The target is a type II toxin-antitoxin system PemK/MazF family toxin from Lactobacillaceae.

Target sequence: MAKKLYWAYVSFVDQPGGKERPVLYVREDQDSYFVYRLTTKFANKSPQIQKNYFEIIDWQAAGLPQKSCIDRGRINKLPRATTKLRHIGELTTHDIKRLAAFKS

Starting binder sequence: NELEFNRAKLTPAELREYVRLGGRVYNLVDEQEPRGNPDPAADDAWRALSRFMQRVERRLRAQ

Predicted starting complex, target first:
């Protein structure tokens, strides 16, 4: 089962606005995409936030430009009508298995 | 519509450019979290990456 990665606009958590960033596609419904955001800034986060970060081992094969973590702590809801998903690649089987075993 | 960018199909020169452009966008976004201030540098970086990805997609379609 493929786990696809895209560039997409994601709103900030605690303030208006957002930025384009890599995301992991989870699911969609009629109105929305549901995604996890990816980040490179693991080491500078609080321990509580770090518990939710899943390190992608095979990030080069997945198509990412840098070593990245998936932030599993928040699912982001993106409007389908205005969101463009720009394909990056897919998680490897190795990382898919690791992700399935990762605590939510 | 989903755009058909694919890192595995990049030439060596394109890969270097993707790492540079994608890394710049990524670093600017991560530096600004959790703030939502407008940032012309981040907007410029995204435009450059987007144009690059479109050029790659056009090359791939022409093959």
């Amino acid at each position: 089962m493929a786990k696809k990665l895209y560039w997409a606009y994601v709103s900030f958590v605690d303030q208006p606005g957002g930025k384009e960033r890599p995301v992991l596609y989870v699911r969609e419904d009629q109105d929305s995409y549901f995604v996890y955001r990816l980040t490179t800034k693991f080491a500078n986060k609080s321990p509580q936030i770090q518990k939710n970060y899943f390190e992608i081992i095979d990030w080069q094969a997945a198509g990412l430009p840098q070593k990245s973590c998936i932030d599993r702590g928040r699912i982001n809801k993106l409007p389908r009508a205005t969101t463009k998903l720009r394909h990056i690649g897919e998680l490897t089987t190795h990382d898919i298995k690791r992700l399935a075993a990762f605590k939510s | 519509n989903e755009l058909e960018f694919n890192r595995a199909k990049l030439t060596p020169a394109e890969l270097r450019e993707y790492v540079r452009l994608g890394g710049r966008v990524y670093n600017l976004v991560d530096e600004q979290e959790p703030r939502g201030n407008p940032d012309p540098a981040a907007d410029d970086a995204w435009r450059a990456l987007s144009r690059f990805m479109q050029r790659v997609e056009r090359r791939l379609r022409a093959q």

Every structure and outcome described here was computed, and none was measured.

The first variant changed Glu33 to Asp in the binder's first helix and ranked about the same as the starting design, so it was not kept. The glutamate had formed salt bridges with Arg21, Arg37 and Lys45 of the target. Aspartate carries the same charge on a side chain one methylene shorter, and it made no lasting contact. That so little changed suggests these bridges contributed less than their appearance implied.

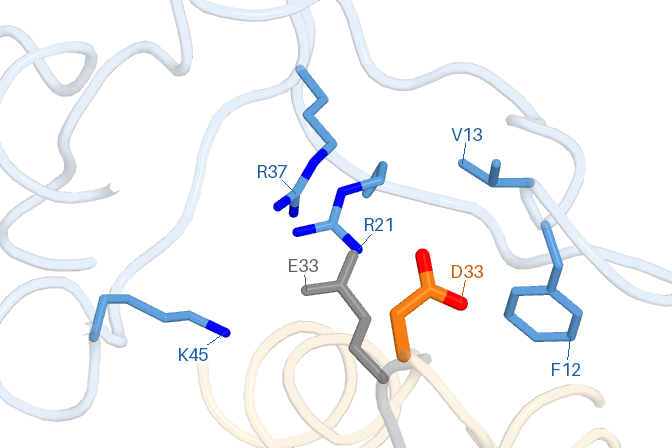
Binder Glu33 to Asp, with the old side chain in gray, the new one in orange, and target residues Phe12, Val13, Arg21, Arg37 and Lys45 in blue. Only one of the repeated predictions is pictured each time, with dashes for its possible hydrogen bonds; the description keeps to bonds found in a majority of the models.

Mutating Arg35 to Asn, at the end of the same helix, left the modelled interaction essentially unchanged, and arginine stayed. Arg35 had hydrogen-bonded to target Gln15 through its backbone, whereas the asparagine only grazed that residue. Neither the bond nor the positive charge seemed to matter much.

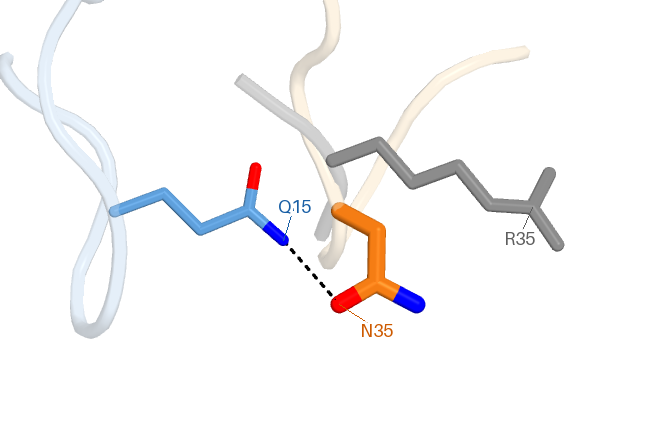
Binder Arg35 to Asn, beside target Gln15.

In the binder's N-terminal loop, Phe5 to Gln made no real difference to the ranking and was set aside. The phenyl ring had only brushed target His87, and the polar amide lay just as loosely against His87 and Ile88. There was probably little packing to lose.

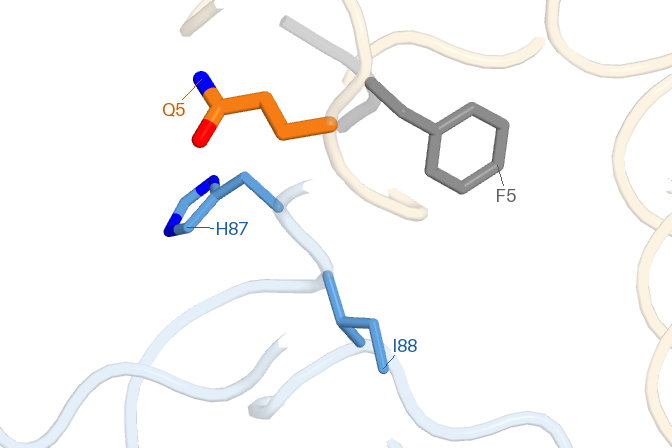
Binder Phe5 to Gln, with target His87 and Ile88.

Tyr18 to Thr, in the first helix, was predicted to destabilize the complex and was rejected. The tyrosine had rested against target Pro65 and hydrogen-bonded to the backbone of Gly63. With threonine, the binder could not be placed reliably, so there were no new contacts to inspect. A short, branched side chain presumably could neither cover the proline nor deliver its hydroxyl to the same spot.

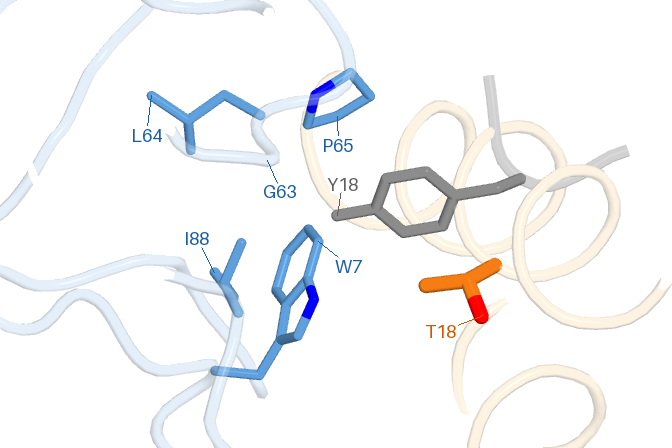
Binder Tyr18 to Thr, among target Trp7, Gly63, Leu64, Pro65 and Ile88.

A variant with Phe5 to His ranked level with the starting design and was not adopted. The light touch on target His87 disappeared, while elsewhere binder Asp39 gained a salt bridge to target Lys19. As with glutamine, the design seemed indifferent to a more polar residue at position 5.

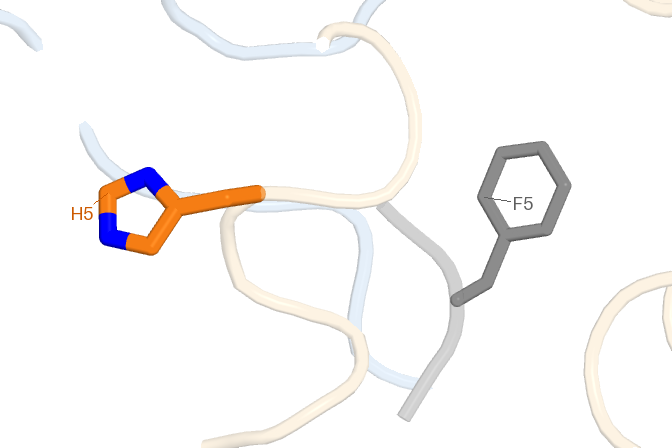
Binder Phe5 to His, with the old binder superimposed on the new pose and no target residue near enough to draw.

Tyr26 to Met, in the first helix, was predicted to bind more tightly, and this variant became the best design so far. The tyrosine had lain against target Pro22, Leu38, Thr39, Thr40, Pro65 and Ser68, with hydrogen bonds to Ser68 and the backbone of Thr39. Methionine gave up those bonds, kept the packing against Pro22, Thr40 and Pro65, and added target Trp7. A flexible, nonpolar side chain may fit the surface formed by the tryptophan and prolines better than a rigid phenol does. The lost hydrogen bonds may also have been worth little, since a hydroxyl must shed water to make them.

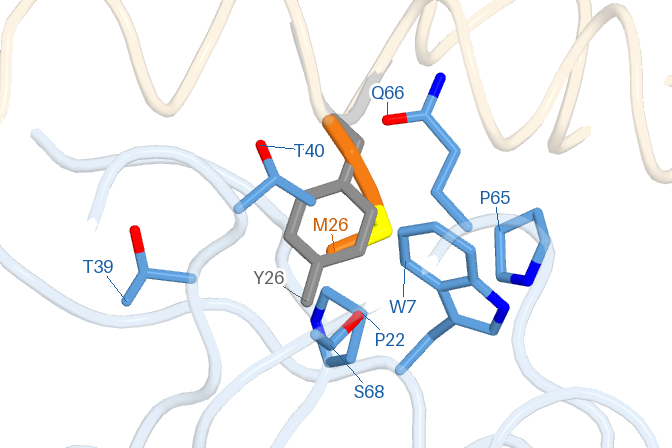
Binder Tyr26 to Met, surrounded by target Trp7, Pro22, Thr39, Thr40, Pro65, Gln66 and Ser68.

Tyr18 to Thr was then made in the Met26 background, where it ranked far worse and was discarded. In this design the tyrosine both packed against and hydrogen-bonded to target Trp7, in addition to its contacts with Pro65 and the Gly63 backbone. Threonine again left the binder without a trustworthy placement. The larger penalty may reflect the tyrosine's wider role alongside Met26.

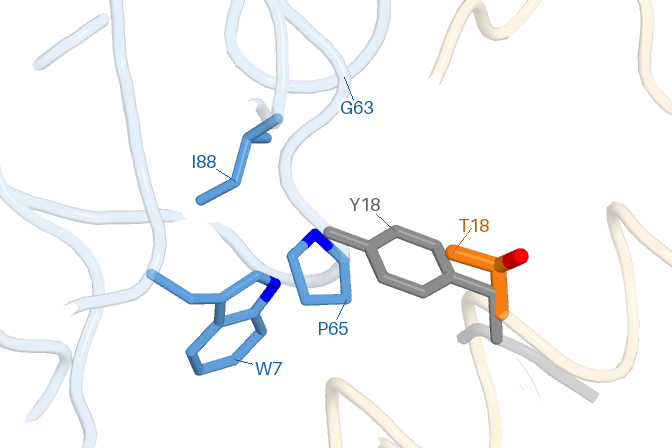
Binder Tyr18 to Thr, with target Trp7, Gly63, Pro65 and Ile88.

With Tyr18 to Asn, the modelled interaction got much weaker, so tyrosine was retained. No dependable arrangement of the complex emerged. Asparagine can donate and accept hydrogen bonds, but like threonine it is short and lacks a ring. Together, the substitutions suggest that polarity alone was insufficient, and that the site around target Trp7 and Pro65 called for the reach and flat surface of tyrosine.

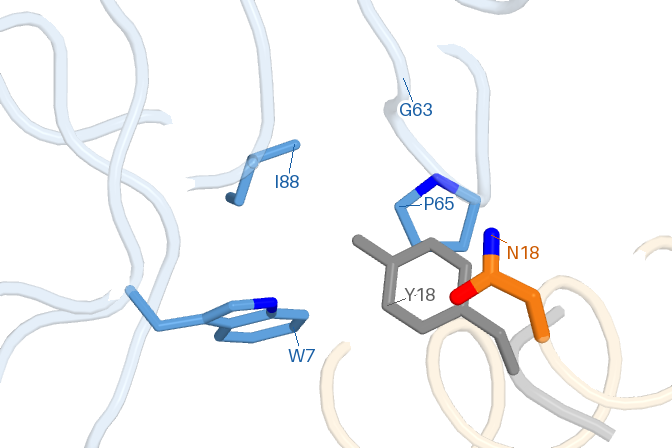
Binder Tyr18 to Asn, with target Trp7, Gly63, Pro65 and Ile88.

One helical turn along, Gly22 to Phe was predicted to destabilize the complex severely and was dropped. The glycine sat between binder Tyr18 and Met26, just within reach of target Trp7 and Pro65. The phenylalanine variant gave no reliable binding geometry, but crowding is a plausible cause. Having no side chain here probably let the helix approach closely, and a bulky ring would have held its neighbours off the target.

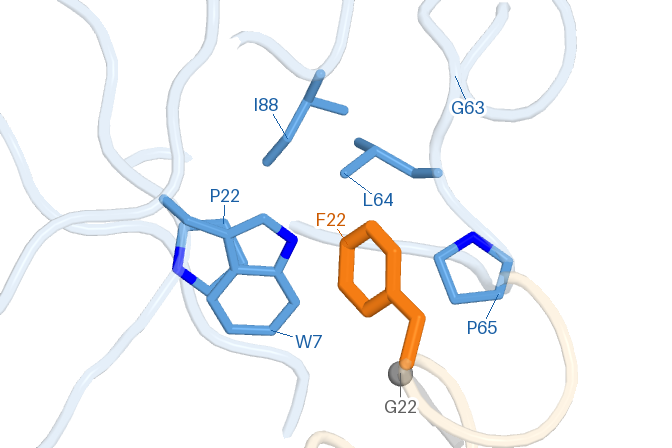
Binder Gly22 to Phe, among target Trp7, Pro22, Gly63, Leu64, Pro65 and Ile88.

In the second helix, Ser50 to Asp had no clear effect on predicted binding and was not carried forward. The serine had scarcely reached target Arg86, whereas aspartate formed a salt bridge with it, and binder Phe5 also settled against that arginine. Surface ion pairs often repay little more than the cost of removing water from their charges, which may have been the case here.

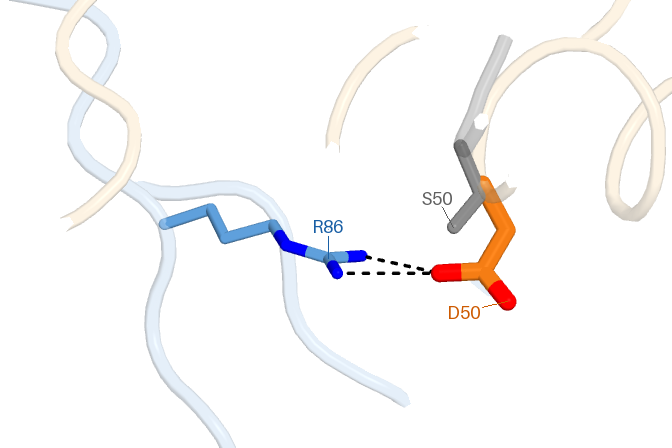
Binder Ser50 to Asp, next to target Arg86.

Asp39 to Arg reversed a charge in the loop between the helices and ranked about the same, leaving the best design so far unchanged. The aspartate had been in marginal contact with target Lys19, and the arginine found no steady partner. Binder Tyr18 picked up packing against target Leu64. A positive charge near a lysine could be repelled, but this loop probably gave it room to point away.

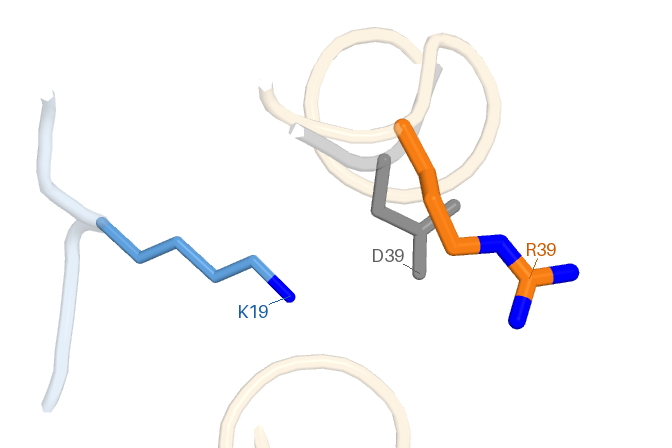
Binder Asp39 to Arg, near target Lys19.

Predicted affinity held steady with Val19 to Leu, in the first helix, and valine was kept. The longer leucine turned a glancing contact with target Pro65 into proper packing. Elsewhere, binder Asn6 met target His87 and binder Glu57 paired with target Lys84, while binder Trp46 lost its packing against target Trp7. These shifts may have offset one another, or each may have been minor.

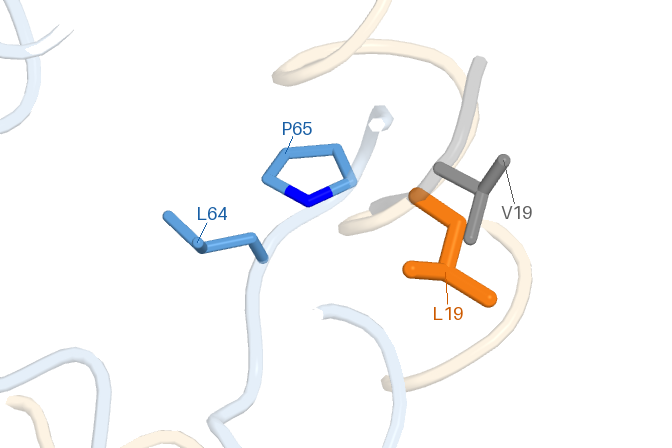
Binder Val19 to Leu, beside target Leu64 and Pro65.

Asn37 to Ile, in the connecting loop, neither strengthened nor weakened the modelled interaction appreciably and was left out. Asparagine had skimmed target Gln15 and Lys19, and isoleucine made no persistent contact, so its hydrophobic surface apparently went unused. Binder Arg7 gained packing against target Ile88, and binder Asp43 a salt bridge to target Lys19, without evident benefit.

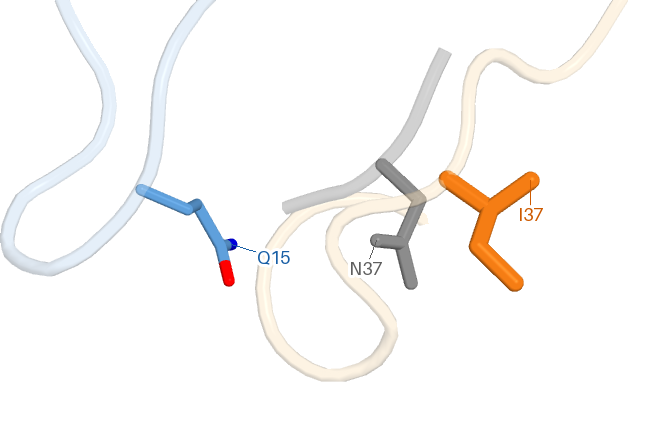
Binder Asn37 to Ile, near target Gln15.

Near the end of the first helix, Pro34 to Glu ranked far better and joined Met26 in the best design so far. Proline had made no steady contact with the target. The glutamate packed against target Lys41 and Asn44 and hydrogen-bonded to Asn44. Its neighbours also engaged: binder Gln32 and Glu33 both packed against target Phe12, and the Glu33 backbone bonded to target Gln15. Proline lacks the amide hydrogen that a regular helix uses, so replacing it may have let this turn settle against the target, and an acidic side chain should suit the nearby lysine. This variant could not separate the effect of removing proline from that of adding glutamate.

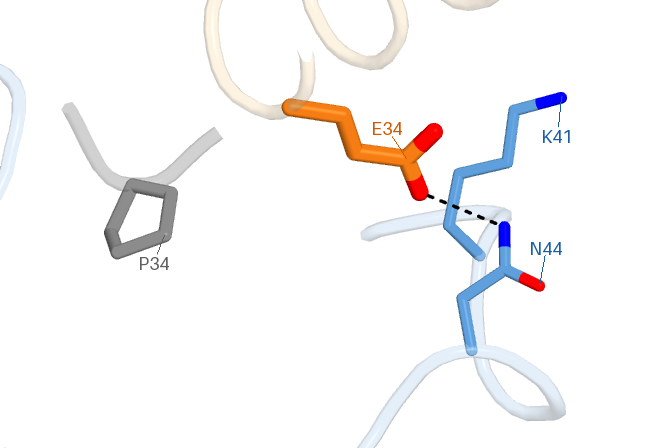
Binder Pro34 to Glu, with target Lys41 and Asn44 and the old binder superimposed on the new pose.

Asn6 to Tyr, in the N-terminal loop, was predicted to bind about as tightly as the best design so far and was not retained. Asparagine had had no stable partner, while the tyrosine ring lay against target His87, and binder Arg7 gained contacts with target Gln60 and the Leu64 backbone. However, the hydrogen bond from binder Tyr18 to target Trp7 was lost, as was the salt bridge from binder Glu57 to target Arg86. The result looked like an even trade.

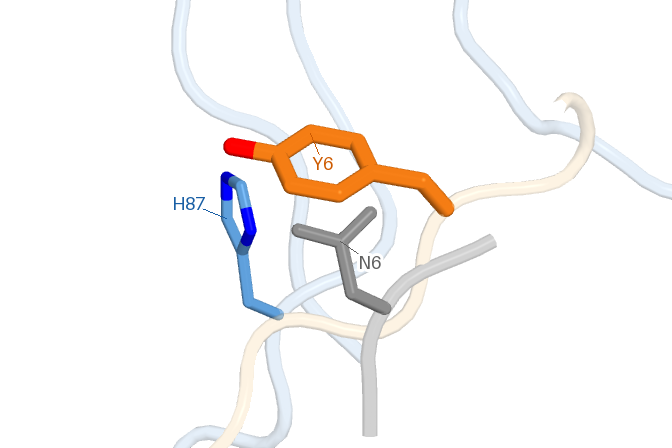
Binder Asn6 to Tyr, beside target His87.

At the next loop position, Arg7 to Thr was predicted to stabilize the complex and was carried forward with Met26 and Glu34. Arginine had leaned on target Gly63. Threonine instead packed against target Ile88 and hydrogen-bonded to its backbone. Binder Asn1 also gained hydrogen bonds to target Tyr33 and the backbones of Arg80 and Leu85, although binder Val29 lost contact with target Arg21. Threonine's branched side chain favors an extended backbone, which may have helped the loop lie along the target strand containing Ile88.

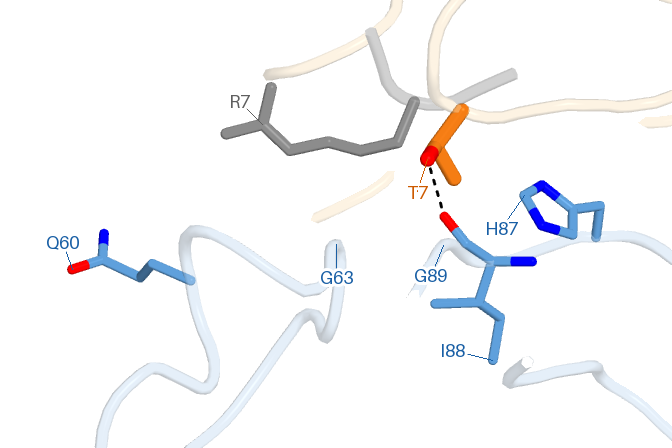
Binder Arg7 to Thr, with target Gln60, Gly63, His87, Ile88 and Gly89.

Back in the first helix, Val29 to Glu made the modelled interaction much weaker and was rejected. Both side chains packed against target Lys19, and the glutamate formed no salt bridge with it. Farther away, binder Asn1 lost its hydrogen bonds, while binder Thr7 gained packing against target Gly63 and a backbone-to-backbone bond with Ile88. The local contacts do not explain so large a drop. One possibility is that a charge became partly buried, without a partner, where valine had been comfortable.

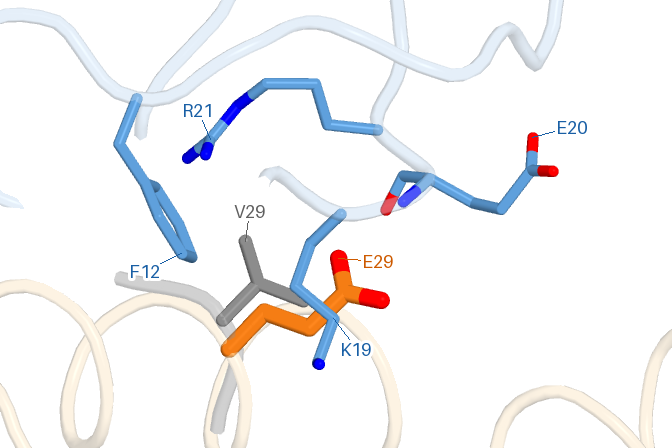
Binder Val29 to Glu, among target Phe12, Lys19, Glu20 and Arg21.

Glu33 to Gln, a turn farther along, left the ranking much where it was, and glutamate stayed. The neutral amide gave up the salt bridges to target Arg21 and Arg37, but the residue kept its packing against Phe12 and its backbone bond to Gln15. It also packed against target Val13 and hydrogen-bonded to that residue's backbone. Like the earlier aspartate, it suggested that the salt bridges at this position were dispensable.

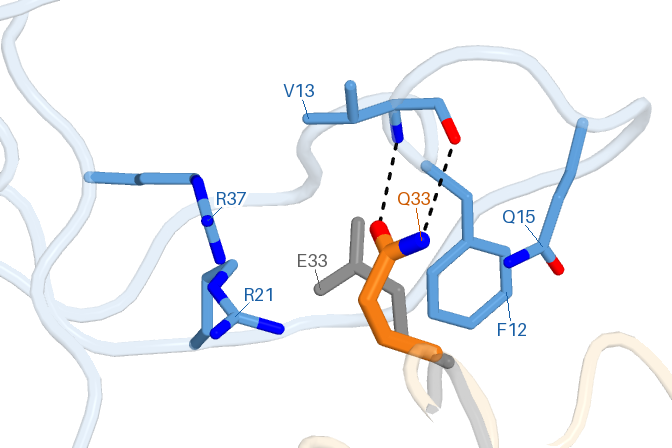
Binder Glu33 to Gln, with target Phe12, Val13, Gln15, Arg21 and Arg37.

Leu3 to Ala, near the binder's N-terminus, produced no appreciable change in predicted binding and was not kept. Leucine had packed against target Lys84 and Arg86 and made a main-chain hydrogen bond with Leu85, whereas alanine held no steady contact. Binder Asn1 lost its hydrogen bonds too, and binder Thr7 gained the same contacts as in the Glu29 variant. The tip of the loop therefore seemed able to let go at little cost, which argues against its release being the cause of the Glu29 penalty.

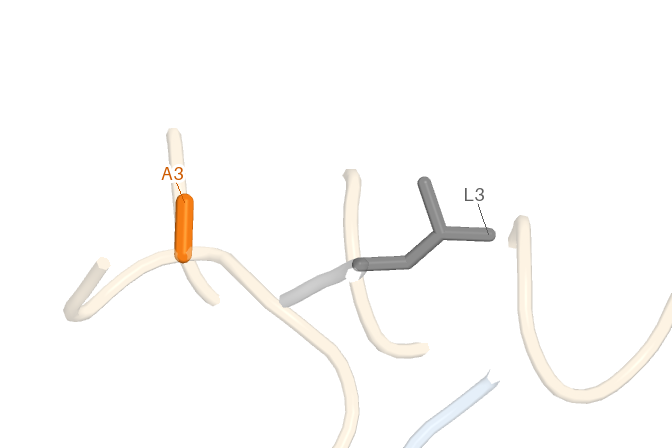
Binder Leu3 to Ala, with the old binder superimposed on the new pose and no target residue near enough to draw.

The best design overall combined Arg7 to Thr, Tyr26 to Met and Pro34 to Glu. It ranked far better than the starting design, and its interface was predicted with confidence.

Final binder sequence: NELEFNTAKLTPAELREYVRLGGRVMNLVDEQEERGNPDPAADDAWRALSRFMQRVERRLRAQ

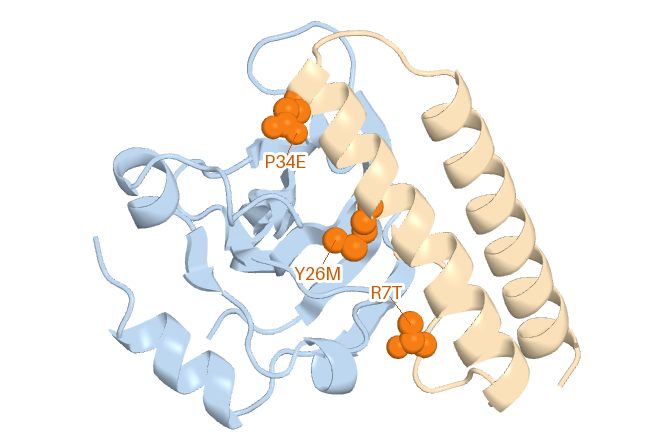
The whole final complex, with the target in pale blue, the binder in pale orange, and the mutated side chains Thr7, Met26 and Glu34 as orange spheres.

The predictions favored a binder whose first helix fitted closely over target Trp7, Pro22 and Pro65. On the binder, that meant a long aromatic side chain able to hydrogen-bond at Tyr18, minimal bulk at Gly22, a flexible nonpolar chain at Met26 and a small hydrophobic one at Val29. Binder Asp30 bonded to target Arg21, Thr39 and Thr40, while Trp46, Leu49 and Met53 of the second helix covered target Trp7 and Arg86, though these binder positions were never varied.

At the edges, the predictions favored threonine at binder position 7, against target Ile88, and glutamate over proline at position 34. Glu34 showed no steady target contact in the final model, so its benefit may have lain partly in the shape of the helix. Adding or removing peripheral salt bridges made little predicted difference, as did most loop mutations. The things to avoid were short polar residues at binder position 18, a bulky ring at 22, a negative charge at 29 and proline at 34.